Engineer: The target is a YhcH/YjgK/YiaL family protein from a Planctomycetota bacterium.

Target sequence: MILSTLADAHRSAGLHPLFPTVFAWLAAPPALPDGRHALAGDQLAVIVESGVTLPRSAKRLESHRRFIDIQVAVAGGEVMDWAPLAGLAEHTPYHAERDVGFWHDPSNLASVQVRPGWFTIFWPEDAHRPGLHLGSDPAAYRKLVFKIAI

Starting minibinder: QERSEWEQQYDRNFSPSRVNAAYYLREAERRRANGLDGATTRKIRRALRELLEMTGDPELAELVRQ

In silico complex, binder last:
């Protein structure tokens, strides 16, 4: 997994052929409604997501198999939990149509804060739980979730 | 209304804002029914107003009014 800022996005751009396209798009993003928008056929999409943060008890660790996530904070902030996928106990089997599986928490995991202008990158080996409170209070957020084909 | 747990966690065919708003409206109702702290309910309503301002979604506005 990667946690970085848009100012330092060049450090990550060489990790996938479509990452330069993502970061170029972010330099002048069009106004788009919430939802999924195709950017390059079935290879690249952006999800515009607005939500309210949830407590950790309301969410499970998730993973994806077909797509890499780049999640860019635009407004508000969130905590994301992270663990390596290897060795996690399966909670919910992988659902191919939605490209998601859910996992039980390990005894240890990492947590990061993500604030406007920051981004995370999650590969299939990165189990993650986004959208958590920064403190104890619910807060609204807006983010972009890019889905990049493996 | 009997969505599976993974569907509730991953409701992506609707705005995630509506799923999270519904969660907090139920929490606020539960707290009110039990006579619990008004400060938490005010924080919930503030977060829902912020969400409405971000989206401008008329269906979300109707949900929050209830």
């Amino acid at each position: 997994m990667i946690l970085s800022t848009l100012a330092d996005a060049h450090r990550s751009a060489g990790l996938h052929p479509l990452f330069p396209t993502v970061f170029a798009w972010l330099a002048a993003p069009p106004a788009l409604p919430d939802g999924r928008h195709a950017l390059a056929g079935d290879q690249l999409a952006v999800i515009v997501e607005s939500g309210v943060t949830l407590p950790r008890s309301a969410k499970r660790l998730e993973s994806h198999r077909r797509f890499i996530d780049i999640q860019v904070a635009v407004a508000g902030g969130e905590v994301m939990d992270w663990a390596p996928l290897a060795g996690l106990a399966e909670h919910t089997p992988y659902h191919a149509e939605r490209d998601v599986g859910f996992w039980h928490d390990p005894s240890n995991l990492a947590s990061v804060q993500v604030r406007p202008g920051w981004f995370t990158i999650f590969w299939p080996e990165d189990a993650h739980r986004p959208g958590l409170h920064l403190g104890s209070d619910p807060a609204a957020y807006r983010k972009l979730v890019f889905k990049i084909a493996i | 209304q009997e969505r599976s747990e993974w569907e509730q966690q991953y409701d992506r065919n609707f705005s995630p804002s509506r799923v999270n708003a519904a969660y907090y409206l139920r929490e606020a109702e539960r707290r009110r029914a039990n006579g619990l702290d008004g400060a938490t309910t005010r924080k919930i309503r503030r977060a829902l107003r912020e969400l409405l301002e971000m989206t401008g979604d008329p269906e979300l506005a109707e949900l929050v009014r209830q």

Analyst: All structures and binding outcomes here are computed predictions, not measurements.

Engineer: Binder Q9 touches target K59 and F102, K43 forms a salt bridge with target D137, and A47 rests on target P138 and A139. How does Q9F/K43R/A47M stack up against the start?

Analyst: Far behind in predicted binding. No reliable bound arrangement emerges, so no single substitution can be blamed.

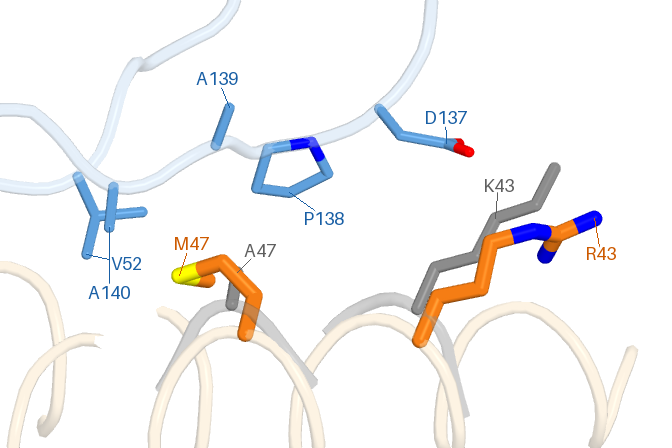
A47M and K43R near target D137, P138 and A139, with old side chains gray, new ones orange and target residues blue. Dashes in these pictures mark polar contacts in a single prediction; the text goes by what most predictions agree on, which may be fewer bonds.

Engineer: Binder Y10 touches target R98 and V100, while M54 meets target A140, Y141 and R142. Does Q9E/Y10M/M54E reduce affinity?

Analyst: Yes, predicted affinity falls sharply, and the binder's placement becomes uncertain. Putting a charge where methionine packed may contribute.

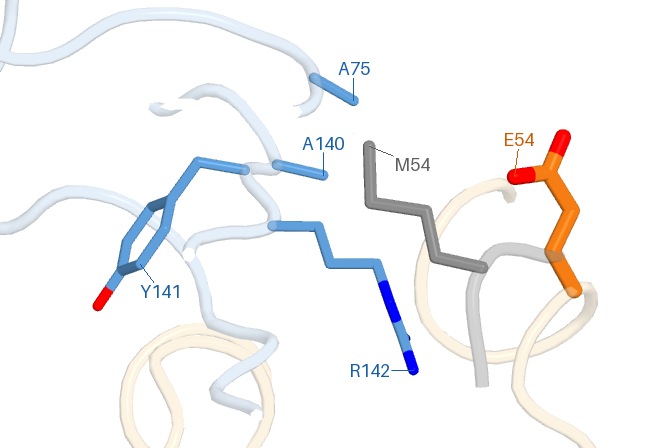
M54E overlaid on the earlier pose, near target A140, Y141 and R142.

Engineer: Binder W6 contacts target T92, H95, R98 and F102, and L51 covers target S50, G51 and V52. Is W6T/L51N likely to strengthen binding?

Analyst: No, it is predicted to weaken it greatly, leaving no dependable pose. Polar asparagine may poorly replace leucine against that strand, though its effect isn't isolated.

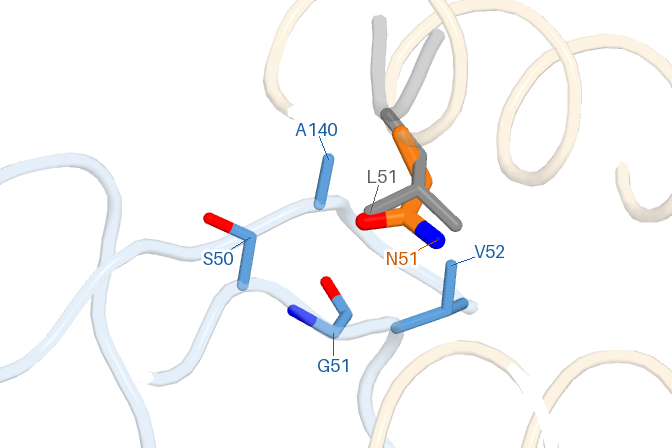
L51N beside target S50, G51 and V52.

Engineer: Binder L36 sits in a loop without steady target contact. What is your best estimate for L36E?

Analyst: It strengthens predicted binding and becomes the running best. E36 makes no lasting contact either, so contacts don't explain the gain.

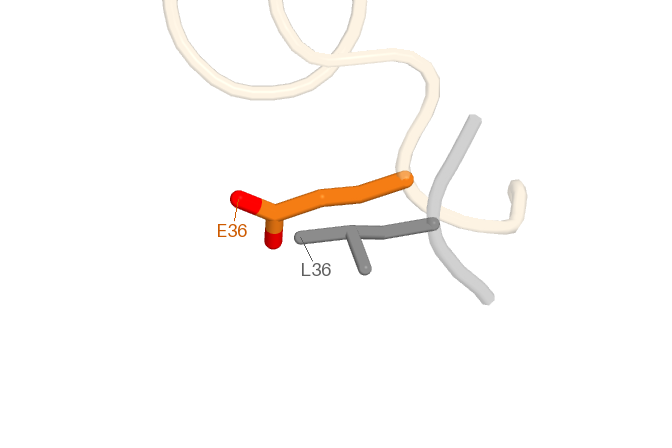
L36E, with no target residue close enough to draw.

Engineer: Binder Y23 leans on target L54, and K43 pairs with target D137. How does Y23H/K43E compare with the running best?

Analyst: Behind it, by prediction. H23 only grazes target L54, E43 puts a negative charge beside target D137, and binder N20 loses its packing against target V52. Repulsion and thinner packing could both matter.

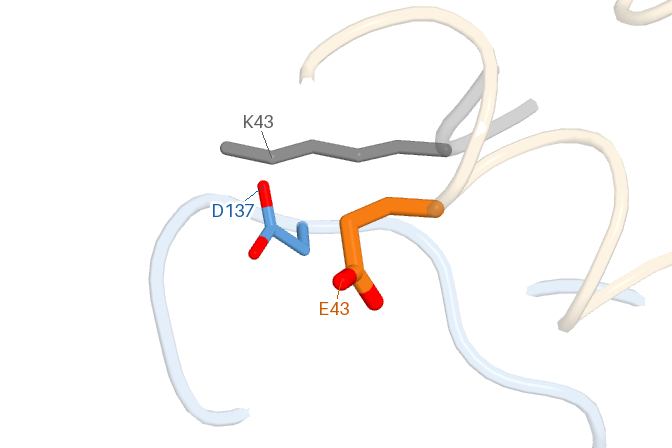
K43E beside target D137.

Engineer: Binder Y24 contacts target V52, L54 and P138 and hydrogen-bonds to the target's T53 backbone. Binder A47 also touches that proline. Does Y24W/A47F reduce affinity?

Analyst: Yes, heavily in the prediction, with no credible complex. Enlarging both residues around one proline may overcrowd it.

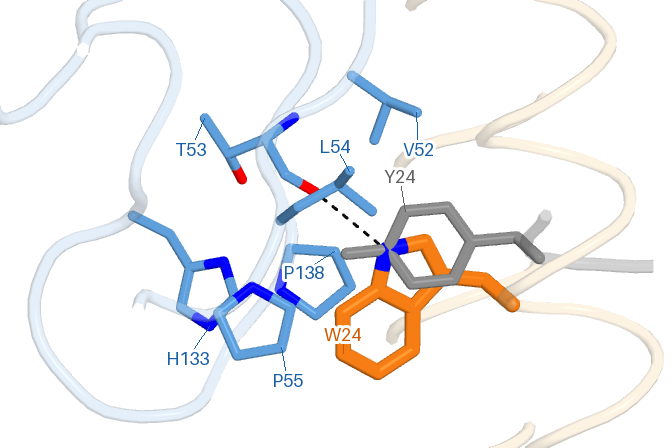
Y24W among target V52, T53, L54 and P138.

Engineer: Is R12H/Y24F likely to strengthen binding? Binder R12, in helix 1, has no steady partner, while Y24 makes that backbone bond.

Analyst: No, expect much weaker binding. The pose shifts, and neither new residue holds a contact. Binder R18 and K43 reach target D34 and P138, but N20 and Y23 release target V52 and L54. Tyrosine's hydroxyl plausibly helps anchor helix 2.

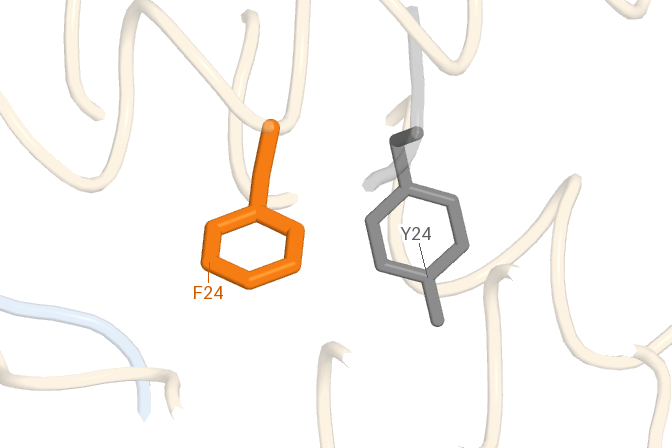
Y24F, with the old binder overlaid on the new pose and no target residue within drawing distance.

Engineer: Binder A47, in helix 3, sits against target P138. Would you estimate that A47I alone strengthens, weakens or preserves binding?

Analyst: Weakens it greatly, by this prediction. I47 touches target V52, P138 and A139. Binder R12 and N13 gain hydrogen bonds, while N20's packing moves from target V52 to L54. Despite the added contacts, the branched side chain may disturb the close fit alanine allows.

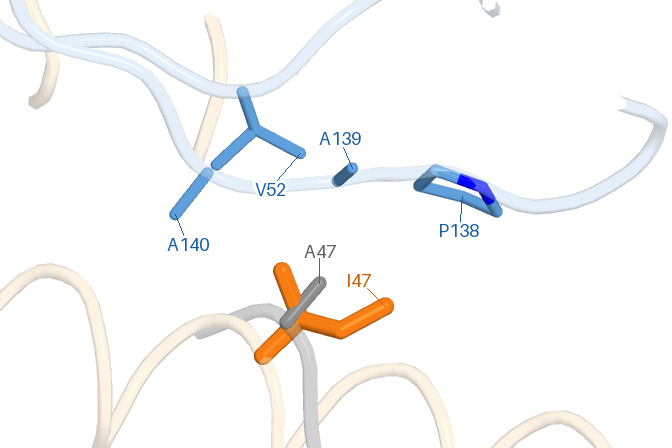
A47I near target V52, P138 and A139.

Engineer: How does R12M/A47E stack up, changing the unengaged arginine and that same alanine?

Analyst: Far behind in predicted binding, without a trustworthy pose. Glutamate is probably too large and polar for position 47, although R12M could contribute.

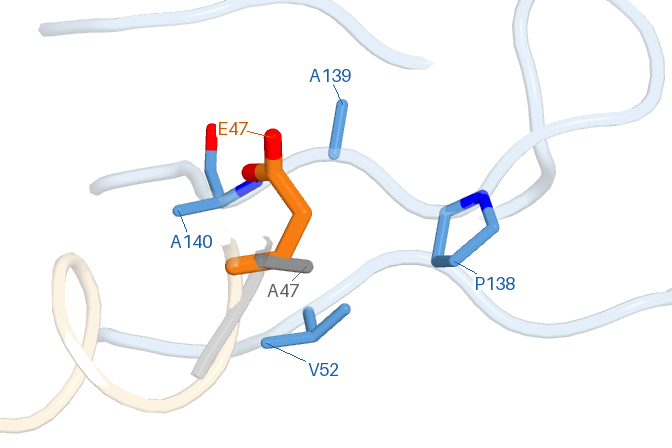
A47E near target V52, P138 and A139.

Engineer: Binder E5 paired with target R60 initially but has no steady contact in the running best. Y24 still bonds to target T53. Does E5R/Y24F reduce affinity?

Analyst: Yes, modelled affinity drops. Neither new residue keeps a partner, and the pose shifts again: binder F14 and R18 find target V52 and D34, while binder N20 and Y23 lose contacts. The repeated pattern points toward Y24F.

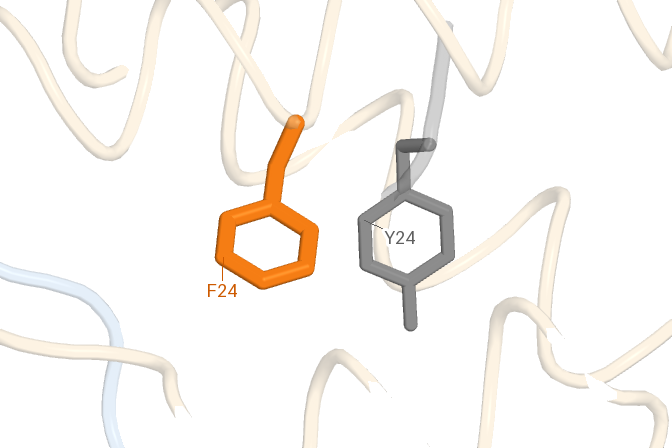
Y24F, with the earlier binder laid onto the new pose and no target residue near enough to show.

Engineer: Binder E5 remains free, and I44 just brushes target P138. Is E5Q/I44T likely to strengthen binding?

Analyst: No, it is expected to weaken it. Q5 stays free, T44 still brushes the proline, and binder Y23 gains target P55. These contacts leave the loss unexplained.

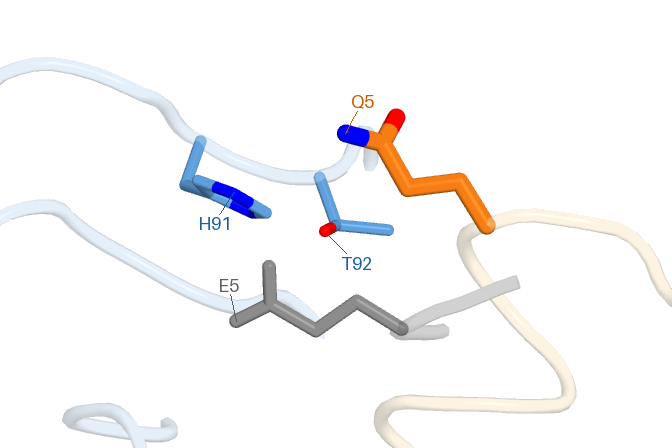
E5Q near target H91 and T92, with the old binder overlaid on the new pose.

Engineer: Binder Y10 lies against target R98 and V100, while loop residue N13 has no regular partner. Your estimate for Y10F/N13Q?

Analyst: It roughly preserves predicted binding and isn't kept. F10 retains target R98, and Q13 skims target E62. This tyrosine's hydroxyl seems dispensable.

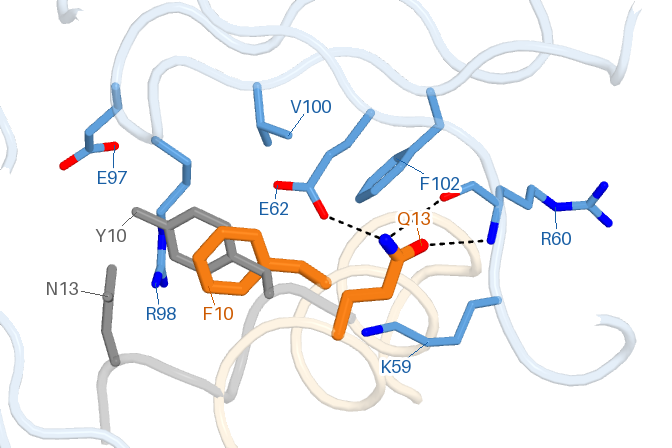
Y10F and N13Q near target E62, R98 and V100.

Engineer: Binder W6 now contacts target T92, H95, R98 and V100. N20 touches target G51 and V52, hydrogen-bonding to the latter's backbone. How does W6V/N20S compare?

Analyst: Ahead in predicted binding, so both substitutions carry forward. V6 only grazes target L54 and A58, S20 keeps the bond and packing with target V52, and binder Y23 gains target P55. Serine may make that bond more compactly, but the credit can't be divided.

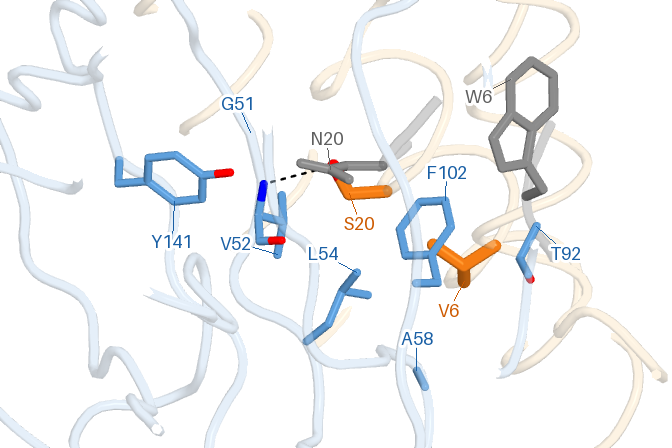
N20S and W6V near target V52, L54 and A58.

Engineer: Binder S17 bonds backbone to backbone with target S50, Y24 touches target V52, T53, L54 and P138, and R65 in helix 4 lacks steady contact. Does S17A/Y24W/R65N reduce affinity?

Analyst: No, it raises predicted affinity, giving a new running best. A17 keeps the backbone bond, and N65 stays unengaged. W24 bonds to the target's T53 backbone and spreads across target V52, L54, P55, H133 and P138. Binder M54 gains target A75, while A47 loses target V52.

Unlike phenylalanine, tryptophan can donate a side-chain hydrogen bond, which may suit this site, though its share isn't isolated. The earlier Y24W/A47F loss may therefore owe more to A47F.

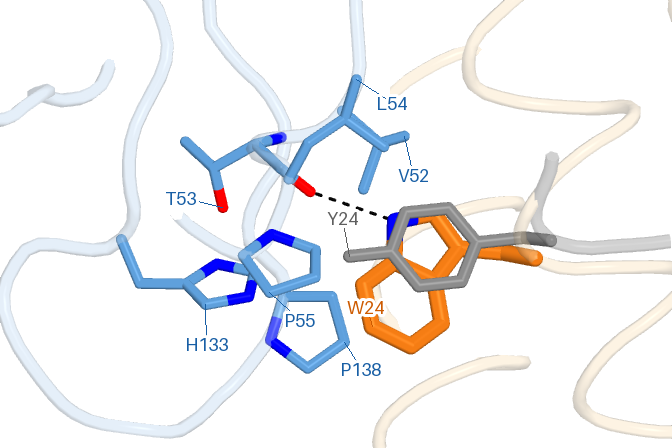
Y24W among target T53, P55, H133 and P138.

Engineer: Neither binder R3 nor N13 holds a target contact. Is R3A/N13G likely to strengthen binding?

Analyst: Yes, the prediction favors it, and both are kept. The pose shifts, with A3 nestling against target A58, K59 and R60, while G13 remains unpartnered. Binder E2 hydrogen-bonds to target S57, S4 and E7 engage target R60, and M54 leaves target A75. Removing a bulky positive residue near this basic patch, loosening the loop, or both may let helix 1 settle.

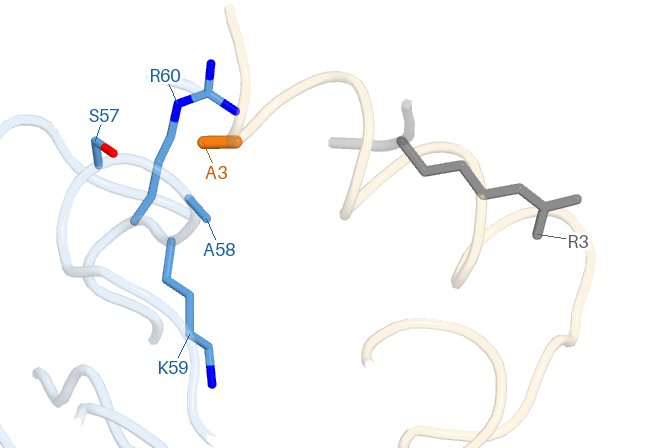
R3A near target A58, K59 and R60, with the old binder overlaid on the new pose.

Engineer: Binder A17 shares a backbone bond with target S50. Does A17T strengthen, weaken or preserve binding, in your estimate?

Analyst: Weakens it, as modelled. T17 keeps that bond and adds another to the same backbone, but binder E2 and S4 lose theirs to target S57 and R60. Accommodating the branched side chain may unsettle helix 1.

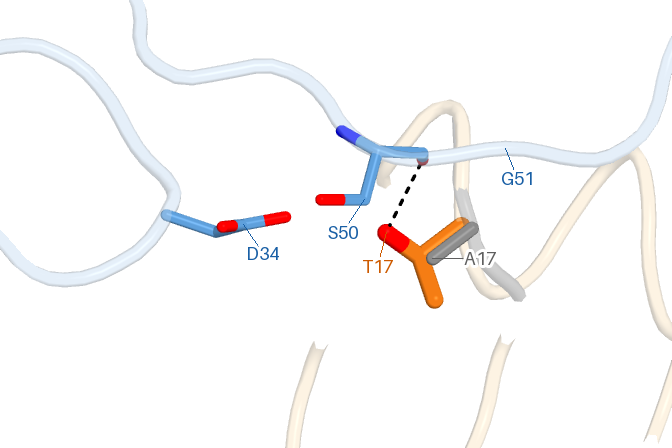
A17T near target D34, S50 and G51.

Engineer: Binder S20 bonds to the backbone of target V52 and touches both it and target L54. How does S20F stack up?

Analyst: Far behind in predicted binding. F20 contacts target E49, G51, V52 and L54, but its ring cannot supply that hydrogen bond. Binder E2 loses its bond to target S57, and A3 and E7 stop packing against target R60. The missing bond and added bulk probably both cost.

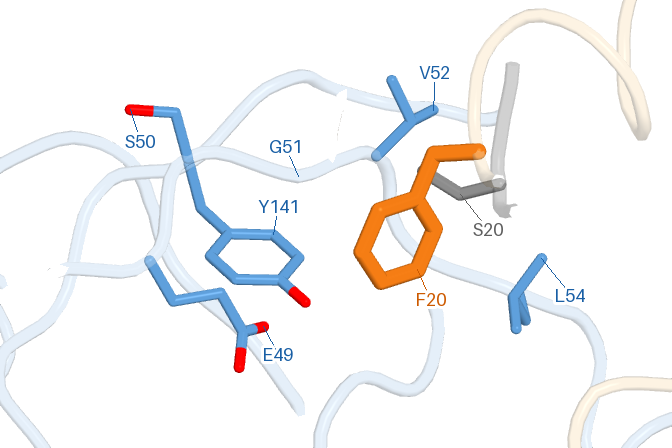
S20F near target E49, G51, V52 and L54.

Engineer: Which design is best overall?

Analyst: The one carrying R3A, W6V, N13G, S17A, N20S, Y24W, L36E and R65N. Its interface is confidently modelled, and its predicted binding far exceeds the start's.

Final sequence: QEASEVEQQYDRGFSPARVSAAYWLREAERRRANGEDGATTRKIRRALRELLEMTGDPELAELVNQ

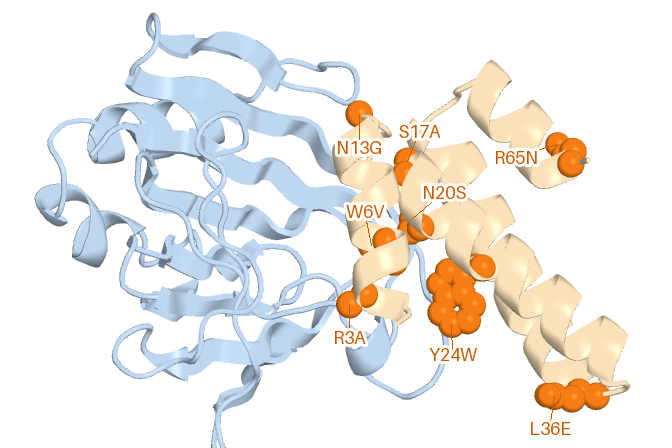
The final complex, with the target pale blue, the binder pale orange and substituted side chains as orange spheres.

Engineer: What does this target want from a binder?

Analyst: The predictions favor hydrogen bonds from helix 2 to the target's backbone at S50, V52 and T53. On the binder, that suggests a small unbranched residue at 17, a compact donor such as serine at 20, and an aromatic donor, tryptophan or tyrosine, at 24, with Y23 covering target L54 and P55.

In helix 3, they favor alanine at 47, lysine at 43 opposite target D137, and hydrophobic L51 and M54 against the target's strands, though of these only 47 changes alone in any variant. In helix 1, they favor a small residue at 3, with polar neighbors engaging target S57 and R60, and binder E7 and D11 forming salt bridges to target R60 and R98.

They argue against bulk at binder positions 20 and 47, branching at 17 and, less directly, phenylalanine at 24 or negative charge at 43 and 54. Extra local contacts don't appear to help when they disturb the fit elsewhere.